Interviewer: A glutamine on a helix, ringed by heavy-chain residues, marks this site on a Piscirickettsiaceae pyridoxamine 5'-phosphate oxidase N-terminal domain-containing protein. The binder is an antibody Fv, numbered sequentially along each chain.

The target is: MKPAVDQIADDFHTYIASFQSAILATVNQSATPDASYAPILQQNGHFYIFISELAQHTENLMTTPTASLLFIEPEEDAGNLFARKRATIQVVARPIARTDADWPGLLDAMQAQLGEMISILRNLADFHLFELTPIKANFVKGFAQAYELEGDRLTAVQHRQGAGHRRVEDD

The starting Fv is: VH: EVQLLESGPGLVKPSQTLSLTCTVSGGSISGRAYQWSWIRQHPGKGLEWIGYILYYGGTLYNPSLKSRVAMSVDTSKNQFSLTLSSVTAADTAVYYCARSDRYFDALAIWGQGTLVTVSS VL: DIQMTQSPSSLSASVGDRVTIACRASQSISNSLNWYQQKPGKAPKLLIYAADTLHSGVPSRFSGSGSGTDFTLTISSVRPEDFATYFCQQSYLSLWTFGQGTKVDIK

Backbone model:
């Protein structure tokens, strides 16, 4: 039995909102991937990260502003390692300059939500603020419970149950 | 269902500290997805957001009140609290607690409100 | 500070009328705009969030629109229970502010 579409969207938004950090997938100009993580601020369906230029993901986002975010339950909470609850979100990155009118308010929100380390980091010139704007997402609640979300706040839902797996013995 | 209830003294003398507590029932204050706000409304007037607190203690306050406001969370009692120091008659208002989520930042759950009068 | 200005401050309407309330932000707030209804002696009630998304249980005669600085709440056909005060509120960034309110009275 499939859950209602509205409930799936609500479950996704609540799940994402429970995280303070995400795993990042970024690429350089040669399409070489990098896996990393960052503490993440959420504001009205957009995401913000504050990251050092000493890290590869910062250089990647400066030159190739495409990324994927992964939000995934810890292994110790997983009932089935093959179907861990998770969400992946395709995003486009935009740097926000320290002179931008929004910069102080975003850092204040980030400090309130992610902790006092922000008060130290915000005085370091090598840290850069990026807005990550979602394009689409995949949400897995469990085995065979995979959904796509679309729209600028990820509110349009489709079930990804599809054609199913192809069995080896049928070849 | 989640419900919020404000409690505290209804009358406070000028220059004293106003203290209010919001009790959460039907849900846990320890959810990482939520912010816990205080909002006030002067009689016959608009609403003023005072600030929010997260269950682990992070706060964000309205700059106009920041020097007089403090908020705290007691997770063992499922409560969060507001103090406002050095009150005047201008602080007379109905005080609401409310919950929003981090994704949309919309105040979807409100307490019933409690009137606090500042008078000698 | 992002100031929110509602117009009109009050209006009178008959049951069945179309009611439109405007809210203007002093700077762009993208779509970070919420609408609330408040009846006398009651707490505010969320109607619309993210400018145009109806909160669960809110009747479909309510709708919201706008982005940037100009926003509108519309009641397509006013019912007796809709006579109340309506507030817009921005949740952009770190300081949340409300409009001054619009009182909708029976004519």
């Amino acid at each position: 039995m499939k859950p209602a579409v509205d409930q799936i969207a609500d479950d996704f938004h609540t799940y994402i909102a429970s995280f303070q950090s995400a795993i990042l997938a970024t690429v350089n100009q040669s399409a070489t991937p990098d896996a990393s993580y960052a503490p993440i601020l959420q504001q009205n369906g957009h995401f913000y990260i504050f990251i050092s230029e000493l890290a590869q993901h910062t250089e990647n986002l400066m030159t190739t502003p495409t990324a994927s975010l992964l939000f995934i339950e810890p292994e110790e909470d997983a009932g089935n390692l093959f179907a861990r609850k998770r969400a992946t979100i395709q995003v486009v990155a935009r740097p926000i300059a320290r002179t931008d009118a929004d910069w102080p308010g975003l850092l204040d929100a980030m400090q309130a939500q992610l902790g006092e380390m922000i008060s130290i980091l915000r005085n370091l010139a090598d840290f850069h603020l990026f807005e990550l704007t979602p394009i689409k997402a995949n949400f897995v609640k469990g085995f065979a419970q995979a959904y796509e979300l679309e729209g600028d706040r990820l509110t349009a839902v489709q079930h990804r149950q599809g054609a199913g797996h192809r069995r080896v013995e049928d070849d | 269902e989640v419900q919020l209830l404000e409690s505290g003294p209804g009358l406070v003398k000028p220059s004293q500290t106003l203290s209010l507590t919001c009790t959460v029932s039907g849900g846990s204050i320890s959810g990482r997805a939520y912010q816990w706000s205080w909002i006030r409304q002067h009689p016959g007037k608009g609403l003023e957001w005072i600030g929010y607190i997260l269950y682990y203690g992070g706060t964000l306050y309205n700059p106009s009140l920041k020097s007089r406001v403090a908020m705290s969370v007691d997770t063992s009692k499922n409560q969060f609290s507001l103090t406002l120091s050095s009150v005047t008659a201008a602080d007379t208002a109905v005080y609401y607690c409310a919950r929003s989520d981090r994704y949309f930042d919309a105040l979807a759950i409100w307490g019933q409100g409690t009137l606090v009068t500042v008078s000698s | 500070d992002i100031q929110m200005t509602q117009s009109p401050s009050s209006l009178s309407a008959s049951v069945g009328d179309r009611v439109t309330i405007a809210c203007r932000a002093s700077q762009s707030i993208s779509n970070s705009l919420n609408w609330y209804q408040q009846k006398p002696g009651k707490a505010p009630k969320l109607l619309i969030y993210a400018a145009d998304t109806l909160h669960s249980g809110v009747p479909s005669r309510f709708s919201g629109s706008g982005s940037g600085t100009d926003f509108t709440l519309t009641i397509s056909s006013v019912r007796p229970e809709d006579f109340a005060t309506y507030f817009c509120q921005q949740s952009y960034l770190s300081l949340w502010t409300f409009g001054q309110g619009t009182k909708v009275d029976i004519k």

Designer: All structures and outcomes here are computed predictions about the interface, not measurements.

Interviewer: Heavy-chain Y52 in CDR-H2 hydrogen-bonds to that glutamine, target Q113, and light-chain Y92 in CDR-L3 to target D102. Does Y52F with Y92F improve recognition?

Designer: No, predicted recognition worsens greatly. Both bonds vanish with the hydroxyls, though light-chain F92 still rests against target D102. At least one hydroxyl probably matters.

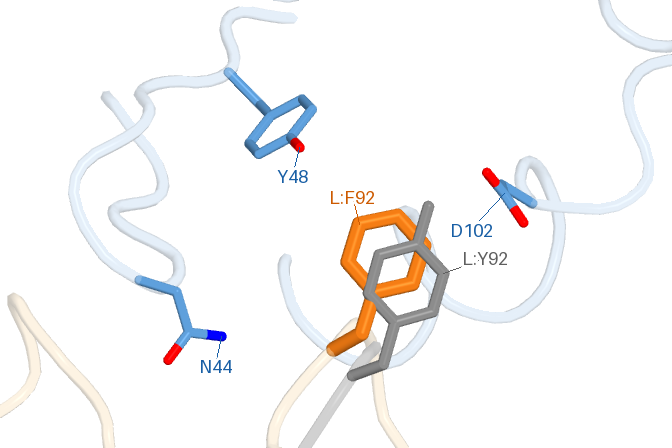
Light-chain Y92F near target N44, Y48 and D102, with the old side chain gray, the new orange and target residues blue. Each close-up shows one of several predicted models, with close polar atoms joined by dashes; the text follows the consensus of the predictions, so the two can differ.

Interviewer: Heavy-chain G58 in CDR-H2 grazes target A112, and light-chain S32 in CDR-L1 hydrogen-bonds to target N44. Does G58Q with S32V outperform the parent sequence?

Designer: It is predicted to underperform badly, with no reliable binding arrangement. Crowding or a lost hydrogen bond could be responsible.

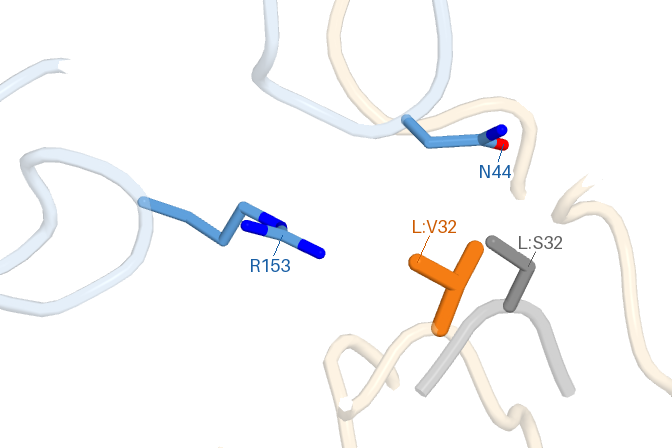
Light-chain S32V near target N44 and R153.

Interviewer: Heavy-chain R102 in CDR-H3 hydrogen-bonds to target Q113 and the backbone of target A17 and F19. Is R102N stronger, weaker or unchanged?

Designer: Weaker, as modelled. Asparagine only skims the surface, apparently too short to bridge those partners.

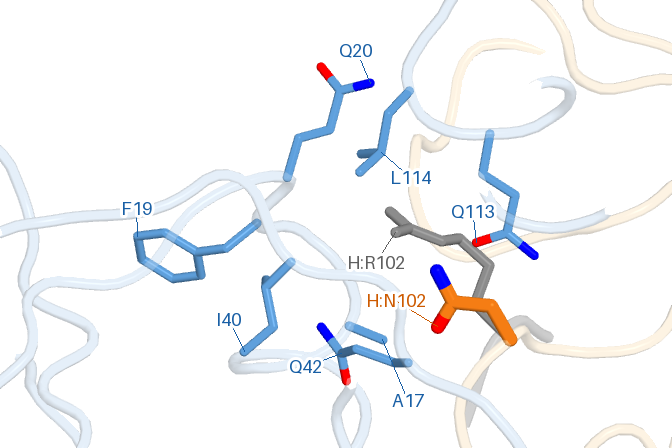
Heavy-chain R102N near target A17, F19 and Q113.

Interviewer: Heavy-chain R32 in CDR-H1 touches target S18 and hydrogen-bonds to target Q20. What is your verdict on R32K plus light-chain Y92G, removing the ring against target D102?

Designer: Neutral; predicted binding is flat. Lysine keeps only the target S18 contact, and glycine's backbone bonds to target Q43. That tyrosine seems dispensable, casting suspicion on heavy-chain Y52F for the earlier loss.

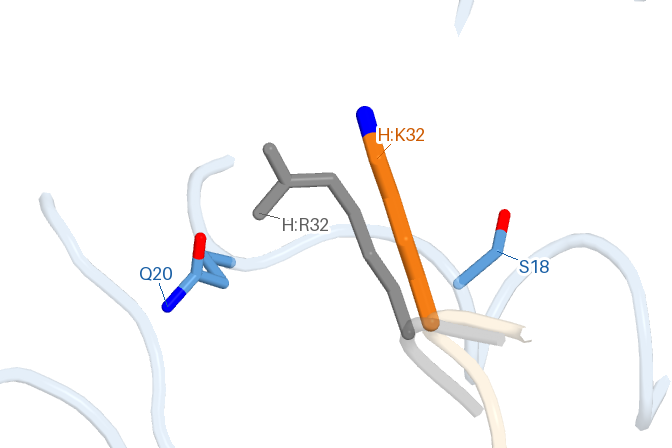
Heavy-chain R32K near target S18 and Q20.

Interviewer: Heavy-chain Y103 in CDR-H3 nestles against target H13, I16 and G45 and bonds to the target backbone. Is binding impaired by Y103L with heavy-chain G58A, beside target A112?

Designer: Yes, severely in the prediction, which yields no dependable complex. Leucine may fill the tyrosine's space poorly, but the alanine could also be at fault.

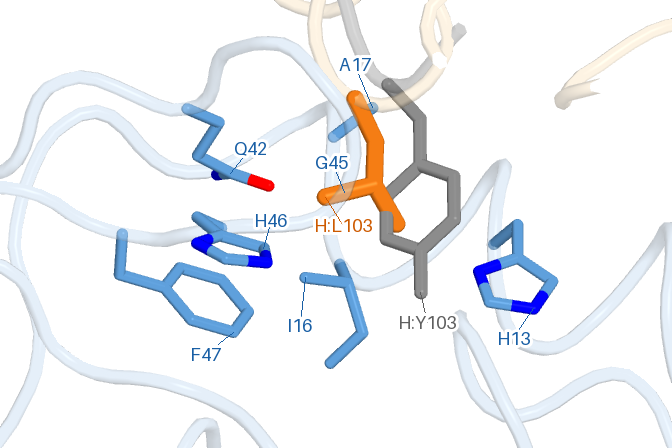
Heavy-chain Y103L near target H13, I16 and G45.

Interviewer: Light-chain T53 in CDR-L2 has no consistent target contact. With T53Y, is binding predicted to drop?

Designer: No, it is predicted to stay level. Tyrosine lies against target R153 and hydrogen-bonds to target T155, yet these contacts bring no evident benefit. The starting Fv remains the parent sequence.

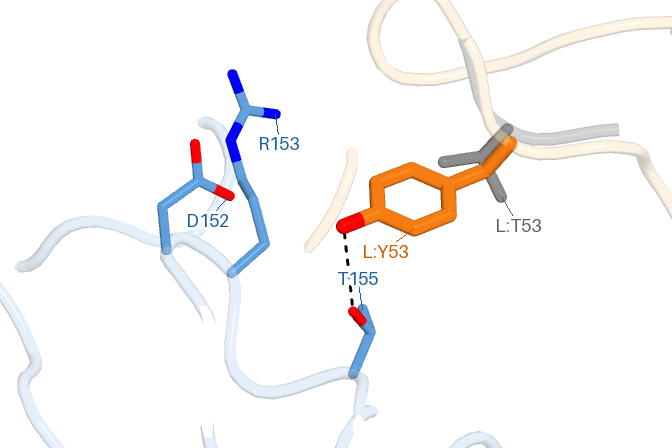
Light-chain T53Y near target D152, R153 and T155.

Interviewer: Heavy-chain D105 in CDR-H3 brushes target Q42, Q43 and N44. Does D105Y improve recognition?

Designer: Yes, predicted recognition improves. Tyrosine meets target Q43 and hydrogen-bonds to target Q113 and the Q42 backbone, although heavy-chain R32 loses its bond to target Q20. The longer side chain probably spans a gap aspartate leaves open. D105Y joins the parent sequence.

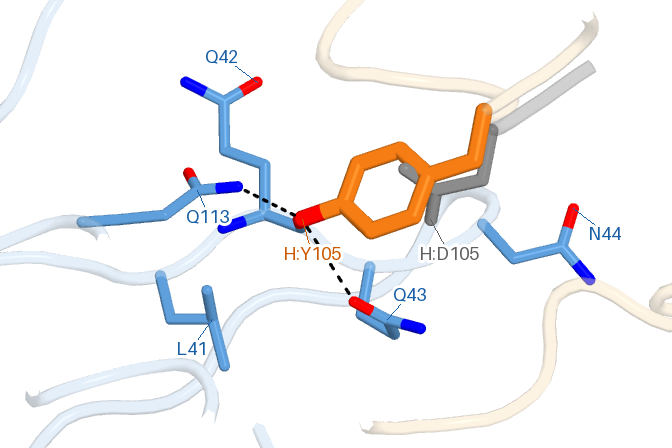
Heavy-chain D105Y near target Q42, Q43 and Q113.

Interviewer: Heavy-chain Y105R replaces that bridge between target Q42 and Q113, while heavy-chain R32L alters the contact with target S18. Does this design outperform the parent sequence?

Designer: It is expected to fall far short. No trustworthy pose emerges, so contacts cannot explain the result, though losing the tyrosine is a plausible cause.

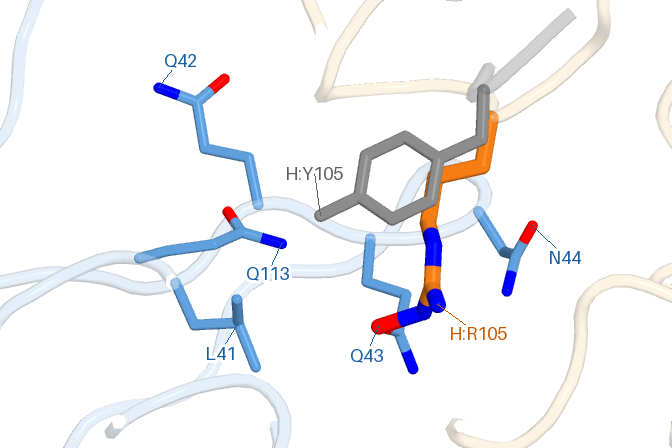
Heavy-chain Y105R near target Q42, Q43 and Q113.

Interviewer: Heavy-chain Y105N replaces the same bridge, and light-chain S32L removes the hydroxyl bonded to target N44. Stronger, weaker or unchanged?

Designer: Much weaker, by prediction. Both new residues touch target N44, and the asparagine bonds to target Q43. These contacts apparently cannot replace the old ones, though neither substitution can be blamed alone.

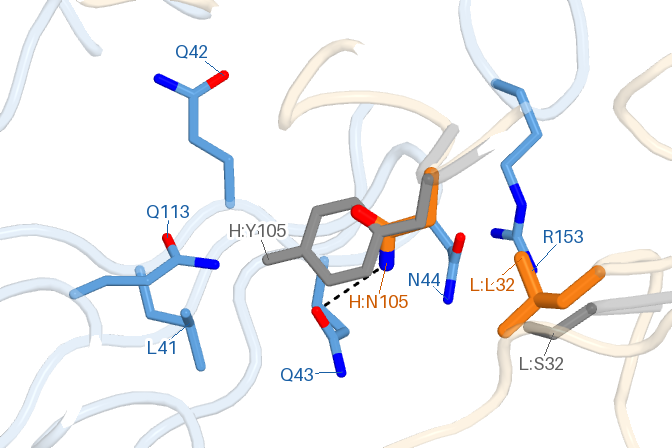
Heavy-chain Y105N and light-chain S32L near target Q42, Q43, N44 and Q113.

Interviewer: What is your verdict on heavy-chain G58P alone, where glycine lightly touches target A112?

Designer: Unfavourable; computed binding falls sharply. Proline still grazes that alanine, but heavy-chain L60 loses target D108 and A112, and heavy-chain Y56 stops leaning on target Q20. Proline's constrained backbone may distort the loop.

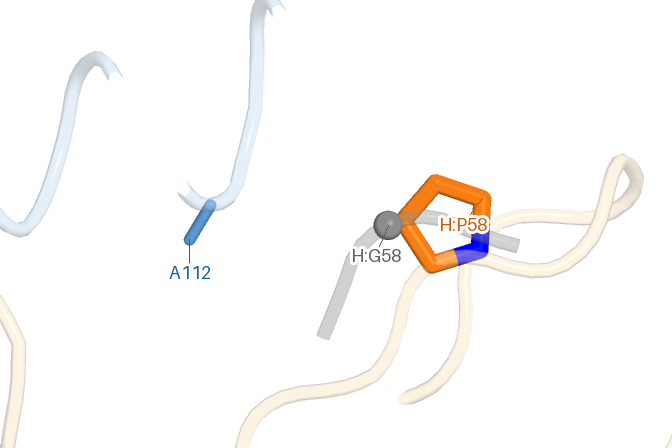
Heavy-chain G58P near target A112.

Interviewer: In CDR-L1, light-chain S30 has no lasting contact, and light-chain N31 hydrogen-bonds to target N44. Is binding impaired by S30R with N31D?

Designer: Not at all; predicted binding is enhanced. The arginine forms a salt bridge with target E131 and a hydrogen bond with target Y48, despite the positive target R94 nearby. The aspartate pairs with target R153 while its backbone bonds to target N44. Heavy-chain Y105 loses its bond to target Q113, but complementary charges likely outweigh that. Both substitutions enter the parent sequence, their separate contributions unknown.

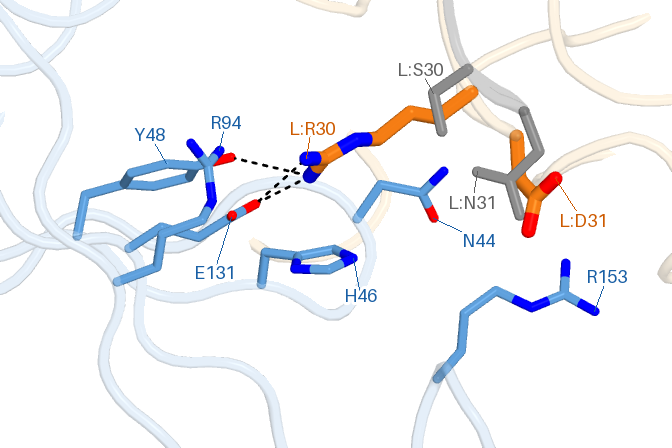
Light-chain S30R and N31D near target N44, Y48, R94, E131 and R153.

Interviewer: Heavy-chain L60 in CDR-H2 sits against target D108 and A112. With L60G, is binding predicted to drop?

Designer: Yes, it is predicted to drop steeply. Glycine scarcely reaches target A112, and heavy-chain R102 loses its bonds to the target backbone. Leucine's bulk against the helix may steady the wider interface.

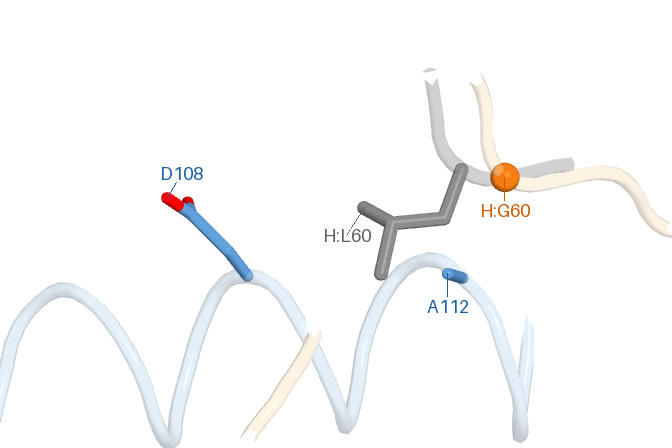
Heavy-chain L60G near target D108 and A112.

Interviewer: Light-chain S32 still hydrogen-bonds to target N44. Does S32N improve recognition?

Designer: No; modelled recognition is about the same, so serine stays. Asparagine keeps the bond, which valine and leucine side chains cannot make, suggesting that polarity suits this position.

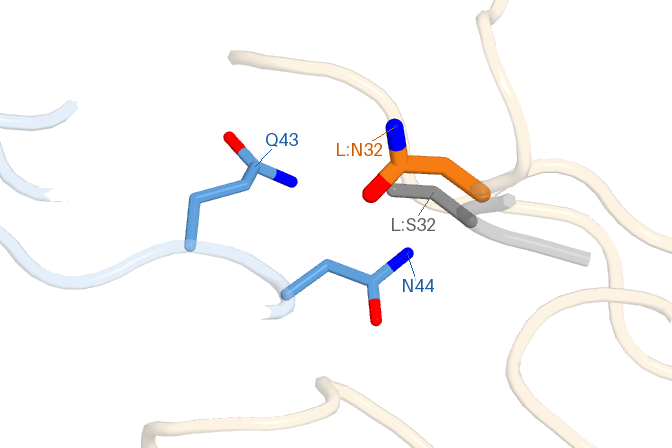
Light-chain S32N near target Q43 and N44.

Interviewer: Heavy-chain Y56 in CDR-H2 rests on target Q20, hydrogen-bonding to it and to the target Q113 backbone. Does Y56G outperform the parent sequence?

Designer: Predicted performance is on par, and tyrosine stays. Glycine holds no stable contact, so the contacts do not explain this tolerance.

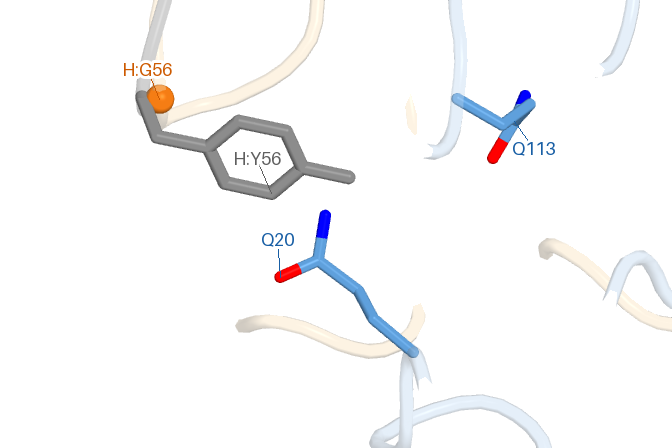
Heavy-chain Y56G near target Q20 and Q113.

Interviewer: Heavy-chain Y56Q replaces that same partner of target Q20 and Q113. Stronger, weaker or unchanged?

Designer: Essentially unchanged in the prediction. Glutamine keeps a bond to target Q20, but since glycine does about as well, this position probably contributes little.

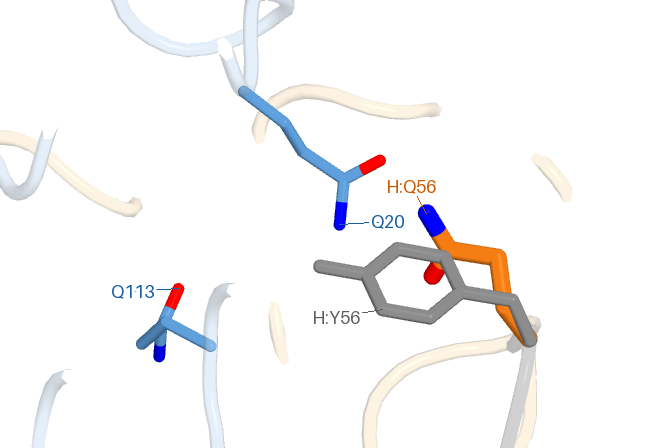
Heavy-chain Y56Q near target Q20 and Q113.

Interviewer: Which design is best overall?

Designer: The one carrying heavy-chain D105Y with light-chain S30R and N31D. It is predicted to bind better than the starting Fv, with a confidently modelled interface.

Its sequence is: VH: EVQLLESGPGLVKPSQTLSLTCTVSGGSISGRAYQWSWIRQHPGKGLEWIGYILYYGGTLYNPSLKSRVAMSVDTSKNQFSLTLSSVTAADTAVYYCARSDRYFYALAIWGQGTLVTVSS VL: DIQMTQSPSSLSASVGDRVTIACRASQSIRDSLNWYQQKPGKAPKLLIYAADTLHSGVPSRFSGSGSGTDFTLTISSVRPEDFATYFCQQSYLSLWTFGQGTKVDIK

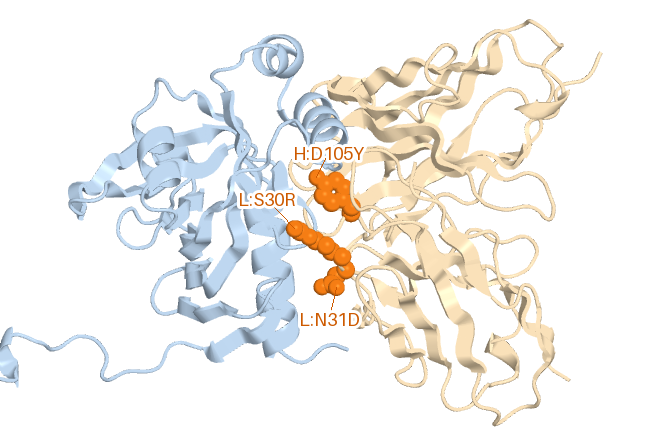
The final complex, with the target pale blue, the binder pale orange and the substituted side chains as orange spheres.

Interviewer: What does this target want from a binder?

Designer: The predictions favor long hydrogen-bonding side chains in CDR-H3: heavy-chain R102 reaching the target A17 and F19 backbone, and heavy-chain Y105 against target Q42 and Q43. They also favor hydrophobic bulk at heavy-chain L60, and the light-chain pair R30 and D31 opposite target E131 and R153. Less directly, paired substitutions support keeping heavy-chain Y52 and Y103, and a small polar residue at light-chain position 32.

Heavy-chain Y56 and light-chain T53 look tolerant, as may light-chain Y92. The predictions argue against shortening heavy-chain L60 or R102, and against replacing heavy-chain G58, most clearly with proline.